Target, invasion associated locus B (IalB) protein from Rhodobacterales, possibly one domain of it: MPKPLKFRGSHIIKTTILCLGFMTVAGPSIAEEPEIDYLQSYGEWSLFIDDNDCWLASNPRDQNGETDINTFYYVTFHNNEPRPNNSVFFSVPDSDAGSLILQSPTRSYDFSIYGDTAYPNAENELTILKELLIANTFKLYISTLEYGRRELYLSSKGFKNAYNSISKQCEFFPAGDLTTISGHDPA
Starting binder, a 68-residue minibinder: MDVNKEIIKEINELMKELRKMDISFDDAYDILEDFLKSKGVDVDKSYVQAHALARRYWQYMIKKRKKK

Co-folded model of the target and the binder:
């Protein structure tokens, strides 16, 4: 018997889980399990809204134009926070010392790496957001011991549409128009 | 490719089942990716969408374990 098919193959198990995923017991829920209220894509960007956060996310691409499935760029709007956060996540959980630089057409932004996550200096958060709304492509330079040296390309295609949508649908979107706020560092 | 409201409901039901199974982040990510592809989500979008959903799953599981 060719047991290589291993009737418990991951494909069959995953399909079974999917089929059963629509069954739910209408009993008392565990207090405030998270639920996604909205999920949509706009060009290279995806929009998410749940009960605590709203976020925009994209994979950068490598030099061959292929999606880099190990790197994820997030712009997150948090409940009761005055501004969004930019962050880069790695699929690998371990951290190492290194550098991460987001390069717009006009300047470079250093990101500090902590574990599998990197984020810019707080004073640059709104400036990066404004550049995502205007510029077409950013370079993302990543150098870590475990991840290696990589040059990736983050596209802003669809970001403006995603941003406009989240500004209307996200309960946590900050008051006022973030794109008109002045006082960020022009130097 | 937009994810319609019916698929969002299915995603939430799947996430609820994943939380009961107490599986790893990587397994949740793989299951979510396969689910999104099976619903016609573009392959290039399925990675980041599955990753975002898996992160929300994992954040809940970490918080749940801290209540010990």
């Amino acid at each position: 018997m060719p047991k290589p098919l291993k009737f418990r193959g991951s494909h069959i198990i995953k399909t079974t889980i999917l089929c059963l995923g629509f069954m739910t017991v209408a009993g008392p829920s565990i207090a405030e399990e998270p639920e996604i209220d909205y999920l949509q894509s706009y060009g290279e960007w995806s929009l998410f809204i749940d009960d605590n956060d709203c976020w925009l996310a994209s994979n950068p691409r490598d030099q061959n134009g292929e999606t880099d499935i190990n790197t994820f760029y997030y712009v997150t709007f948090h409940n009761n926070e005055p501004r969004p956060n930019n962050s880069v996540f790695f699929s690998v959980p371990d951290s190492d010392a290194g550098s991460l630089i987001l390069q717009s057409p006009t300047r470079s932004y250093d990101f500090s790496i902590y574990g599998d996550t990197a984020y810019p200096n707080a004073e640059n958060e709104l400036t990066i957001l404004k550049e995502l709304l205007i510029a077409n492509t950013f370079k993302l330079y990543i150098s870590t011991l475990e991840y290696g040296r990589r040059e990736l390309y983050l596209s802003s295609k669809g970001f403006k549409n995603a941003y406009n949508s989240i500004s209307k649908q996200c309960e946590f979107f900050p008051a006022g128009d973030l794109t008109t706020i002045s006082g960020h560092d022009p130097a | 490719m937009d994810v319609n409201k019916e698929i969002i409901k299915e995603i939430n039901e799947l996430m609820k089942e994943l939380r009961k199974m107490d599986i790893s982040f990587d397994d949740a990510y793989d299951i979510l990716e396969d689910f999104l592809k099976s619903k016609g989500v573009d392959v290039d979008k399925s990675y980041v969408q599955a990753h975002a959903l898996a992160r929300r799953y994992w954040q809940y599981m970490i918080k749940k374990r801290k209540k010990k």

What does the binder face? On the target, a loop carries E33, P34, E35 and I36 and runs into a strand with D37, Y38, L39 and Q40. Nearby lie a greasy, aromatic patch (F48, W55, A57, F72, Y74, F89), two acids, D50 and D53, and a lone base, R61. The binder meets this surface with its opening loop, helix 1 and, above all, helix 3. Helix 2 has no steady contact with the target in the starting model.

In that model, binder R19 pairs with target E33, R56 with D50 and D53, and D44 with R61. Binder V48, H51 and A52 cover the greasy patch. Every structure and every verdict below is the product of calculation on modelled interfaces; nothing was tested at the bench. The starting design is the first incumbent, and each variant is compared with the incumbent of its moment.

**Variant 1: R55L + Y60R**

What happens if two helix 3 residues change character together, with R55 becoming a greasy leucine and Y60 a charged arginine?

Result: the pair is predicted to bind far worse, and the incumbent stays. In the incumbent, binder R55 lies against target Y74 and F89, while Y60 rests on E33 and P34. With both swaps in place, the model no longer settles on a trustworthy arrangement, so no new contacts can be read. Losing the aromatic ring beside P34 may be part of the trouble, but the two swaps were never separated.

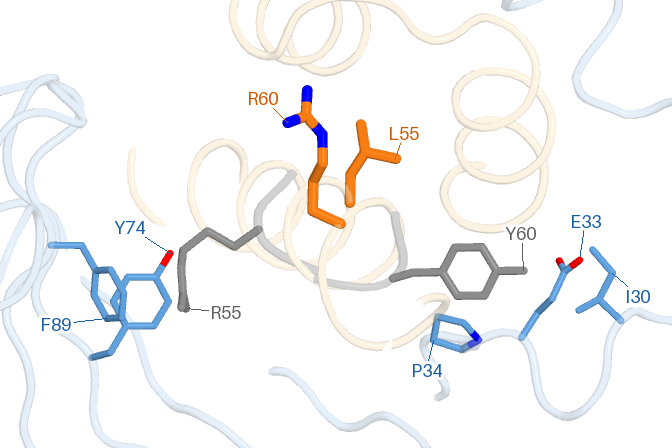
Close-up of R55L and Y60R laid onto the earlier design's pose, with the old side chains gray, the new ones orange and target residues I30, E33, P34, Y74 and F89 blue. Here and below, any dashes link polar atoms that lie close in one sampled model; the description keeps to bonds found in a majority of the models.

**Variant 2: R19G + V48I**

Helix 1 gives up the side chain of R19 altogether, and helix 3 trades V48 for the slightly larger isoleucine. How does the interface respond?

Result: this variant is strongly disfavored by the calculation, and it is not carried forward. Binder R19 had a salt bridge with target E33 and contact with P34. V48 had nestled against A57, S58 and F72, while its backbone hydrogen-bonded to N59. The new pose cannot be trusted at either position. Glycine has no charge to offer E33, which probably matters, though the share due to V48I is unknown.

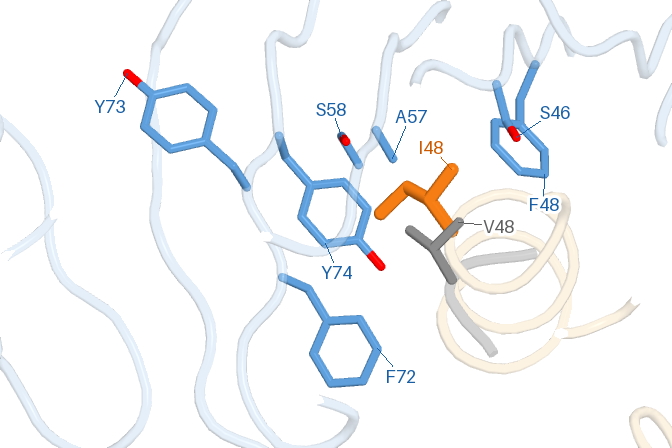
Close-up of V48I laid onto the earlier design's pose, with target residues S46, F48, A57, S58, F72, Y73 and Y74.

**Variant 3: F35Y**

Can a residue with no steady target contact still matter? F35 sits on helix 2, and this swap adds a single hydroxyl to its ring.

Result: the swap is computed to be highly unfavorable, so F35 remains in the incumbent. There was no target contact to lose here, and the variant yields no dependable pose. The contacts therefore don't explain the verdict. One possibility is that the added polar group disturbs the binder's own packing.

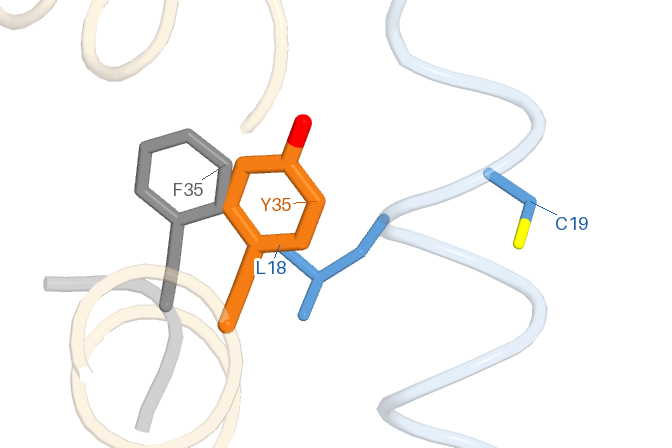
Close-up of F35Y laid onto the earlier design's pose, with target residues L18 and C19.

**Variant 4: R19H + H51V**

Suppose R19 on helix 1 becomes histidine while H51 on helix 3 becomes valine. Does the interface hold?

Result: the variant is a much poorer predicted binder, and the incumbent is unchanged. Binder H51 had packed among target F72, Y74 and F89 and hydrogen-bonded to Y74; V51 keeps no steady contact, and neither does H19. The pose also moves. Binder K16 picks up a salt bridge with target E35, and I31 reaches I13, but D44 loses both R61 and T67, and Y47 loses I69. Valine cannot replace histidine's polar ring, a likely contributor, although R19H changed at the same time.

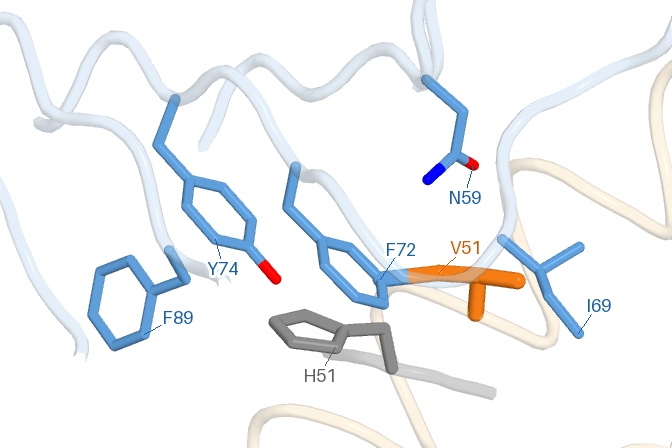
Close-up of H51V, with target residues N59, I69, F72, Y74 and F89.

**Variant 5: V3I**

What does one extra carbon do in the opening loop, where V3 becomes isoleucine?

Result: V3I is predicted to bind better, and it becomes the new incumbent. Binder residue 3 still lies against target L39, and its backbone now hydrogen-bonds to Q40. As the pose adjusts, I8 also reaches L39. One less welcome change is that binder K45 comes close to R61, which carries the same charge. The larger greasy side chain plausibly suits the leucine it faces.

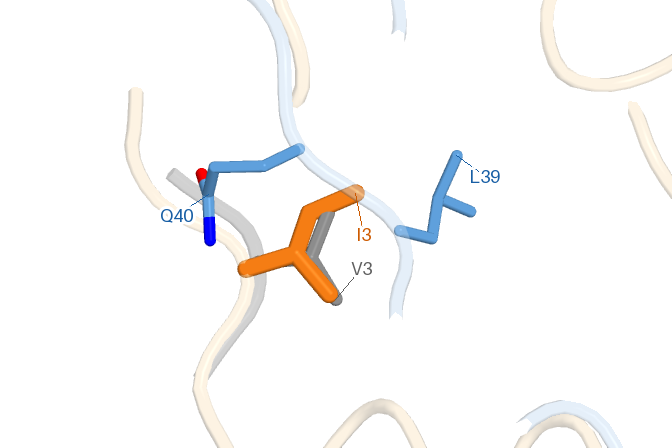
Close-up of V3I with the old binder laid onto the new pose, showing target residues L39 and Q40.

**Variant 6: D44E + Q59E**

Both swaps are on helix 3. D44 keeps its negative charge but grows longer, while Q59 gains a negative charge. What follows?

Result: the combination is expected to hurt badly, and V3I alone stays the incumbent. Binder D44 had a salt bridge with target R61 and a hydrogen bond to T67, whereas Q59 had no steady target contact. Neither new residue can be placed with confidence. The contacts leave open which swap is to blame.

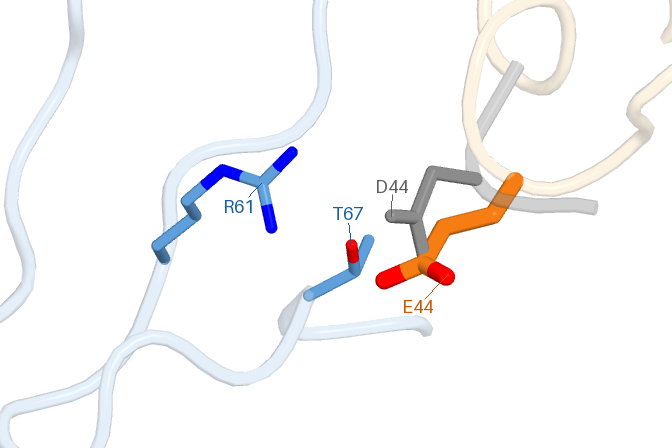
Close-up of D44E laid onto the earlier design's pose, with target residues R61 and T67.

**Variant 7: D44E + W58E**

Here is D44E again, this time beside a different helix 3 partner: W58, a large aromatic, becomes glutamate. Is the answer the same?

Result: this pair is computed to be roughly neutral, and the incumbent holds its place. Binder E44 keeps the salt bridge with target R61 but loses the hydrogen bond to T67. E58 gains contact with target I13, and K45 drops its contact with the target's E44. The kept charge pair may explain why D44E is tolerated here. It also suggests that Q59E contributed to the previous failure, without proving it.

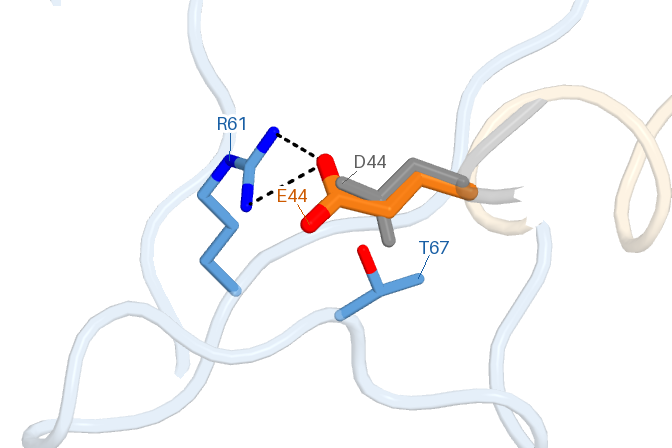
Close-up of D44E with the old binder laid onto the new pose, showing target residues R61 and T67.

**Variant 8: D2E + R56K**

Now two swaps preserve charge: D2 in the opening loop becomes glutamate, and R56 on helix 3 becomes lysine. Is keeping the charge enough?

Result: the variant is disfavored by a wide margin, and both swaps are dropped. In the incumbent, binder D2 touches target Q40, while R56 packs on P34, D50 and W55 and forms a salt bridge with D50. The altered interface has no reliable pose. Charge alone evidently does not rescue the pair; arginine's larger, flatter head group may matter among these neighbors, but D2E clouds the reading.

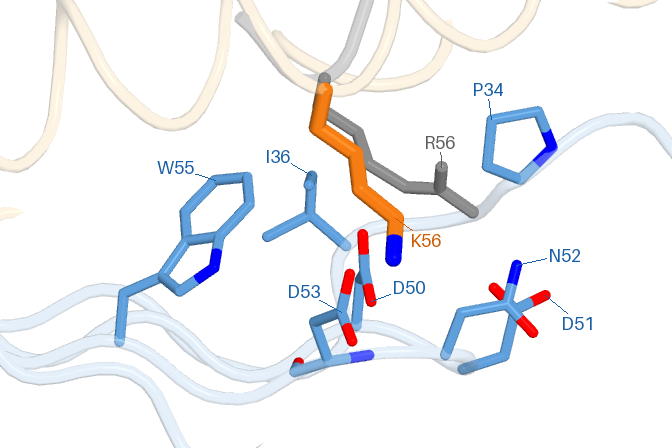
Close-up of R56K laid onto the earlier design's pose, with target residues P34, I36, D50, D51, N52, D53 and W55.

**Variant 9: Q49H**

Q49 on helix 3 faces a mixed patch, part greasy and part polar. Can histidine do its job?

Result: the calculation sees almost no difference, and the incumbent keeps Q49. The glutamine packs on target L39, S46 and F48 and hydrogen-bonds to S46. Histidine keeps L39 and S46, adds Q40 and S41, and hydrogen-bonds to both serines, but loses F48. Elsewhere, binder V48 gives up F72 as L53 gains L39. Both side chains are polar enough for the serines, and the gains and losses appear to balance.

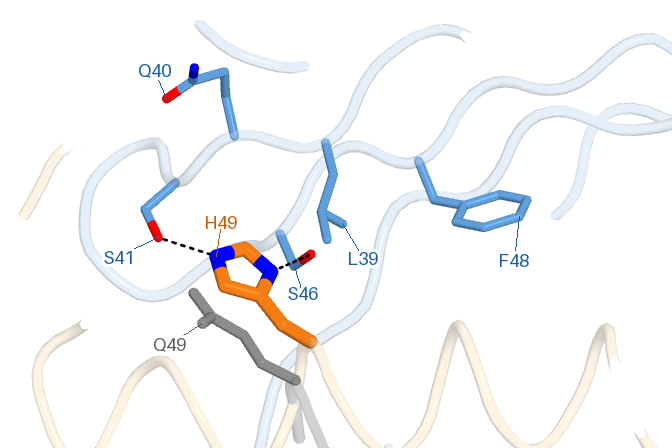
Close-up of Q49H, with target residues L39, Q40, S41, S46 and F48.

**Variant 10: E17Y + D30W**

What if two acids without steady target contacts, E17 on helix 1 and D30 on helix 2, become large aromatics?

Result: the variant is predicted to bind worse, and the incumbent stays. Y17 still finds no steady partner, and W30 only grazes target L5. Meanwhile, the shifted pose costs binder I8 its contact with L39 and A52 its contact with W55. Added aromatic bulk seems to bring little when it has no firm place to rest.

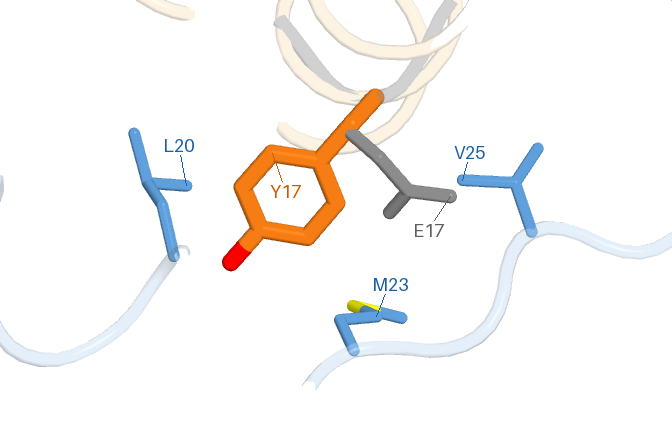
Close-up of E17Y with the old binder laid onto the new pose, showing target residues L20, M23 and V25.

**Variant 11: E17D + M21L**

These helix 1 swaps are gentler: E17 becomes the shorter aspartate, and M21 becomes leucine. Are they harmless?

Result: they are computed to be strongly unfavorable together, and neither is kept. Neither position touches the target steadily before or after. Yet the pose moves: binder I3 loses its backbone hydrogen bond to Q40, and D44 loses its bond to T67, while V48 gains N59 and K45 moves away from R61. Those losses fit the direction of the result, but do not show how the swaps caused them.

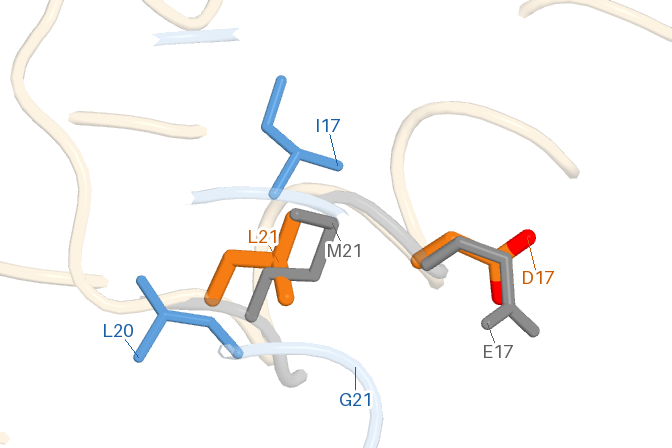
Close-up of E17D and M21L with the old binder laid onto the new pose, showing target residues I17, L20 and G21.

**Variant 12: R19F**

R19 changes alone this time. Can a phenylalanine on helix 1 live beside E33 and P34?

Result: R19F is a far poorer predicted binder, so the arginine stays. In the incumbent, it forms a salt bridge with target E33, hydrogen-bonds to the backbone of P34 and packs on P34. Phenylalanine yields no pose worth trusting. A neutral ring could still touch proline, but it cannot pair with the acid, which is the likely reason for the drop.

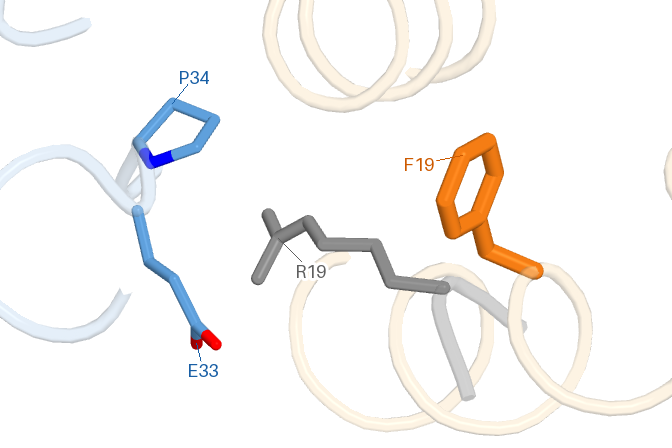
Close-up of R19F laid onto the earlier design's pose, with target residues E33 and P34.

**Variant 13: I8L + A52G**

On helix 1, I8 becomes its isomer leucine; on helix 3, A52 loses its methyl group. What does the pair do?

Result: it is favored by the calculation, and both swaps join V3I in the new incumbent. Binder residue 8 moves from target Y38 and L39 to I36 and D37. G52 gives up packing on F48, W55 and Y74 but keeps its backbone hydrogen bond to Y74. L53 gains L39, while Q49 loses F48. The smaller residue at 52 may let the helix settle differently, but the credit cannot be divided between the swaps.

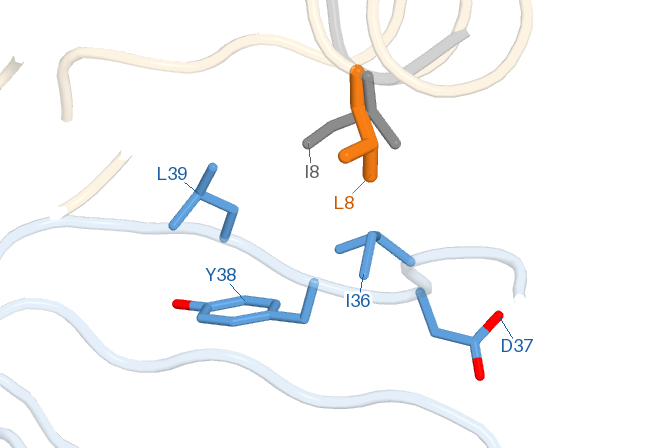
Close-up of I8L with the old binder laid onto the new pose, showing target residues I36, D37, Y38 and L39.

**Variant 14: Y29F**

Helix 2 again: Y29, which only brushes target F72, loses its hydroxyl. Does so small a change register?

Result: it is expected to hurt a great deal, and Y29 is retained. F29 has no steady target contact. The shifted pose also loses the hydrogen bond from binder R19 to the backbone of P34, the one from D44 to T67, and Y47's contact with T67; V48 gains N59. The lost hydroxyl may have helped hold the binder in shape, though the contacts cannot confirm it.

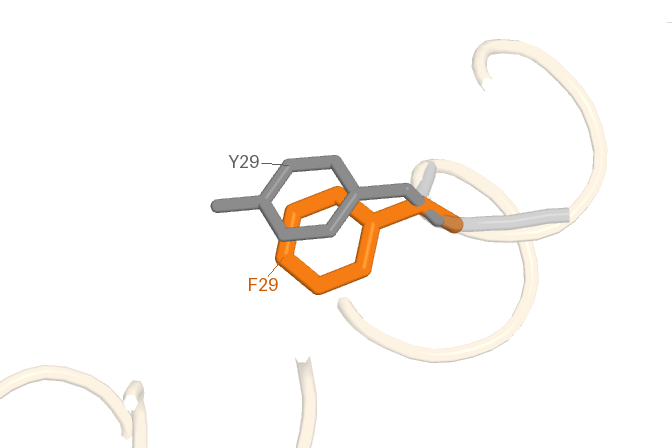
Close-up of Y29F with the old binder laid onto the new pose, where no target residue is close enough to be drawn.

**Variant 15: G52A + K67R**

What if alanine returns at position 52, while K67 near the end of helix 3 becomes arginine?

Result: the variant is predicted to bind much worse, and G52 and K67 stay. The incumbent's G52 offers target Y74 a backbone hydrogen bond, and K67 has no steady target contact. The new model gives no firm pose for either residue. Alanine did serve at 52 in the earlier background, so the extra methyl may fit less well now, but K67R was not tested apart.

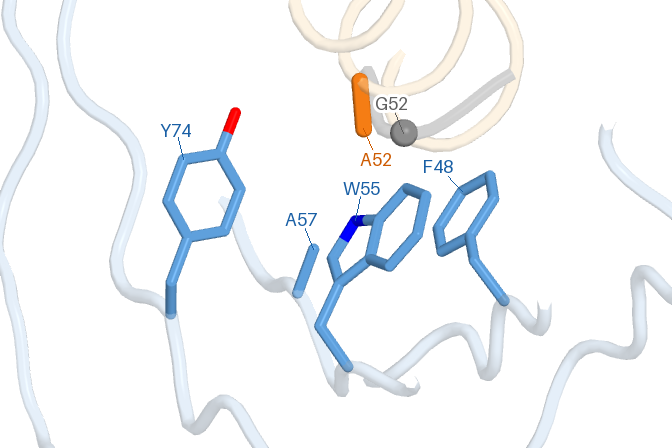
Close-up of G52A, with target residues F48, W55, A57 and Y74.

**Variant 16: D26E**

D26 on helix 2 becomes glutamate, with the same charge and a longer reach. Does the interface notice?

Result: barely, if at all; the swap is computed to be neutral, and the incumbent keeps D26. Neither residue has a steady target contact, and the pose shifts without a notable gain or loss. Keeping the charge at a position away from the main contacts fits that quiet outcome.

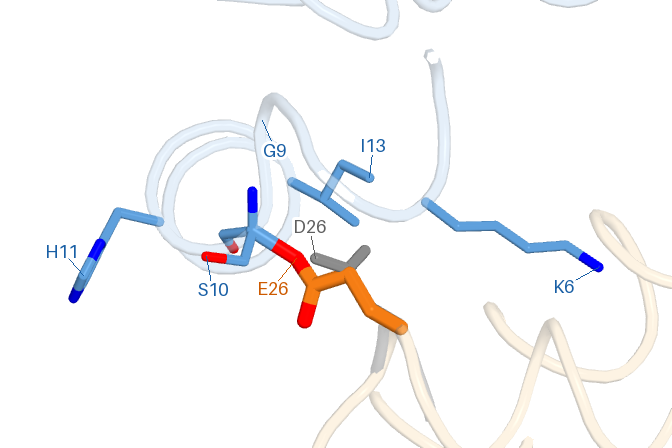
Close-up of D26E with the old binder laid onto the new pose, showing target residues K6, G9, S10, H11 and I13.

**Variant 17: R19Y + R56K**

Both of the binder's acid-pairing arginines change here, R19 on helix 1 to tyrosine and R56 on helix 3 to lysine. What remains?

Result: the pair is heavily disfavored, and the incumbent stands. Binder R19 had held target E33 and P34, and R56 had paired with D50 and D53 while packing on P34, D53 and W55. No credible pose replaces them. Tyrosine lacks the positive charge that suits E33, a probable part of the loss; R56K's share remains unresolved.

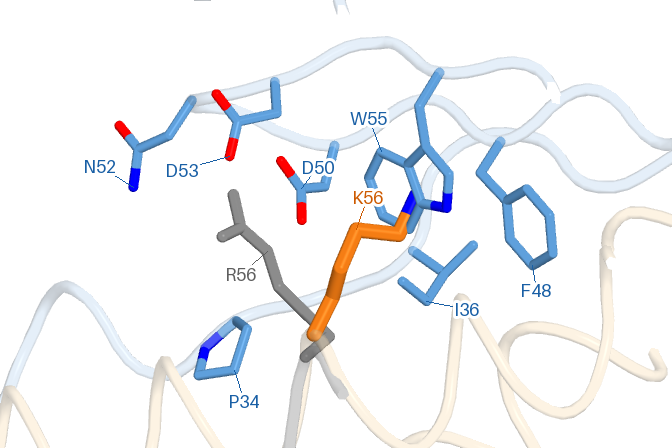
Close-up of R56K laid onto the earlier design's pose, with target residues P34, I36, F48, D50, N52, D53 and W55.

**The best design and what the target wants**

The last incumbent is the overall best, carrying V3I, I8L and A52G: MDINKEILKEINELMKELRKMDISFDDAYDILEDFLKSKGVDVDKSYVQAHGLARRYWQYMIKKRKKK

It is predicted to bind far better than the start, and its modelled interface is confident.

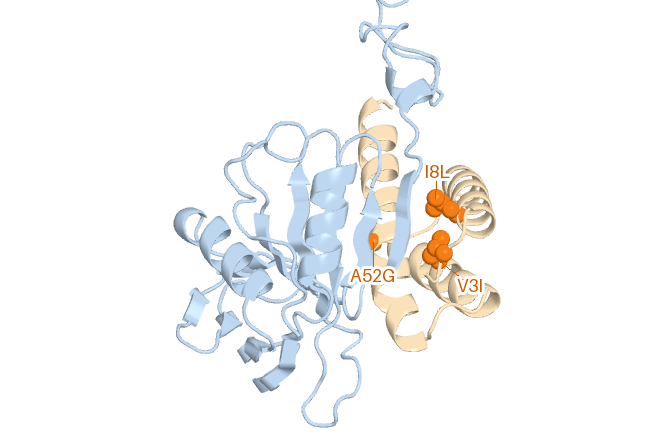
The whole final complex, with the target pale blue, the binder pale orange and the side chains that differ from the start shown as orange spheres.

What do the predictions favor? Against target E33 and P34, they favor an arginine at binder position 19. Glycine, histidine, phenylalanine and tyrosine all accompany large losses there, and phenylalanine does so alone. Near D50, D53 and W55, arginine at 56 looks valuable: lysine fails twice, though always with another swap. Opposite R61, position 44 wants an acid; aspartate also reaches T67, and glutamate is tolerated in one pairing.

Along L39 and its neighbors, greasy side chains suit positions 3 and 8, with isoleucine at 3 the clearer lesson because it was tried alone. Position 49 accepts a polar glutamine or histidine near S46. Around F72, Y74 and F89, the model uses V48, H51 and R55, with a very small residue at 52; Y60 adds an aromatic ring beside P34. The swaps tried at these positions came in company, so their individual worth is less certain.

What is best avoided? Removing the positive charge facing E33 is the plainest case. The predictions also caution against disturbing F35 and Y29, whose importance the target contacts do not explain, and against adding bulky aromatics at positions 17 and 30 together. A position can sit away from the target and still matter to the predicted fit.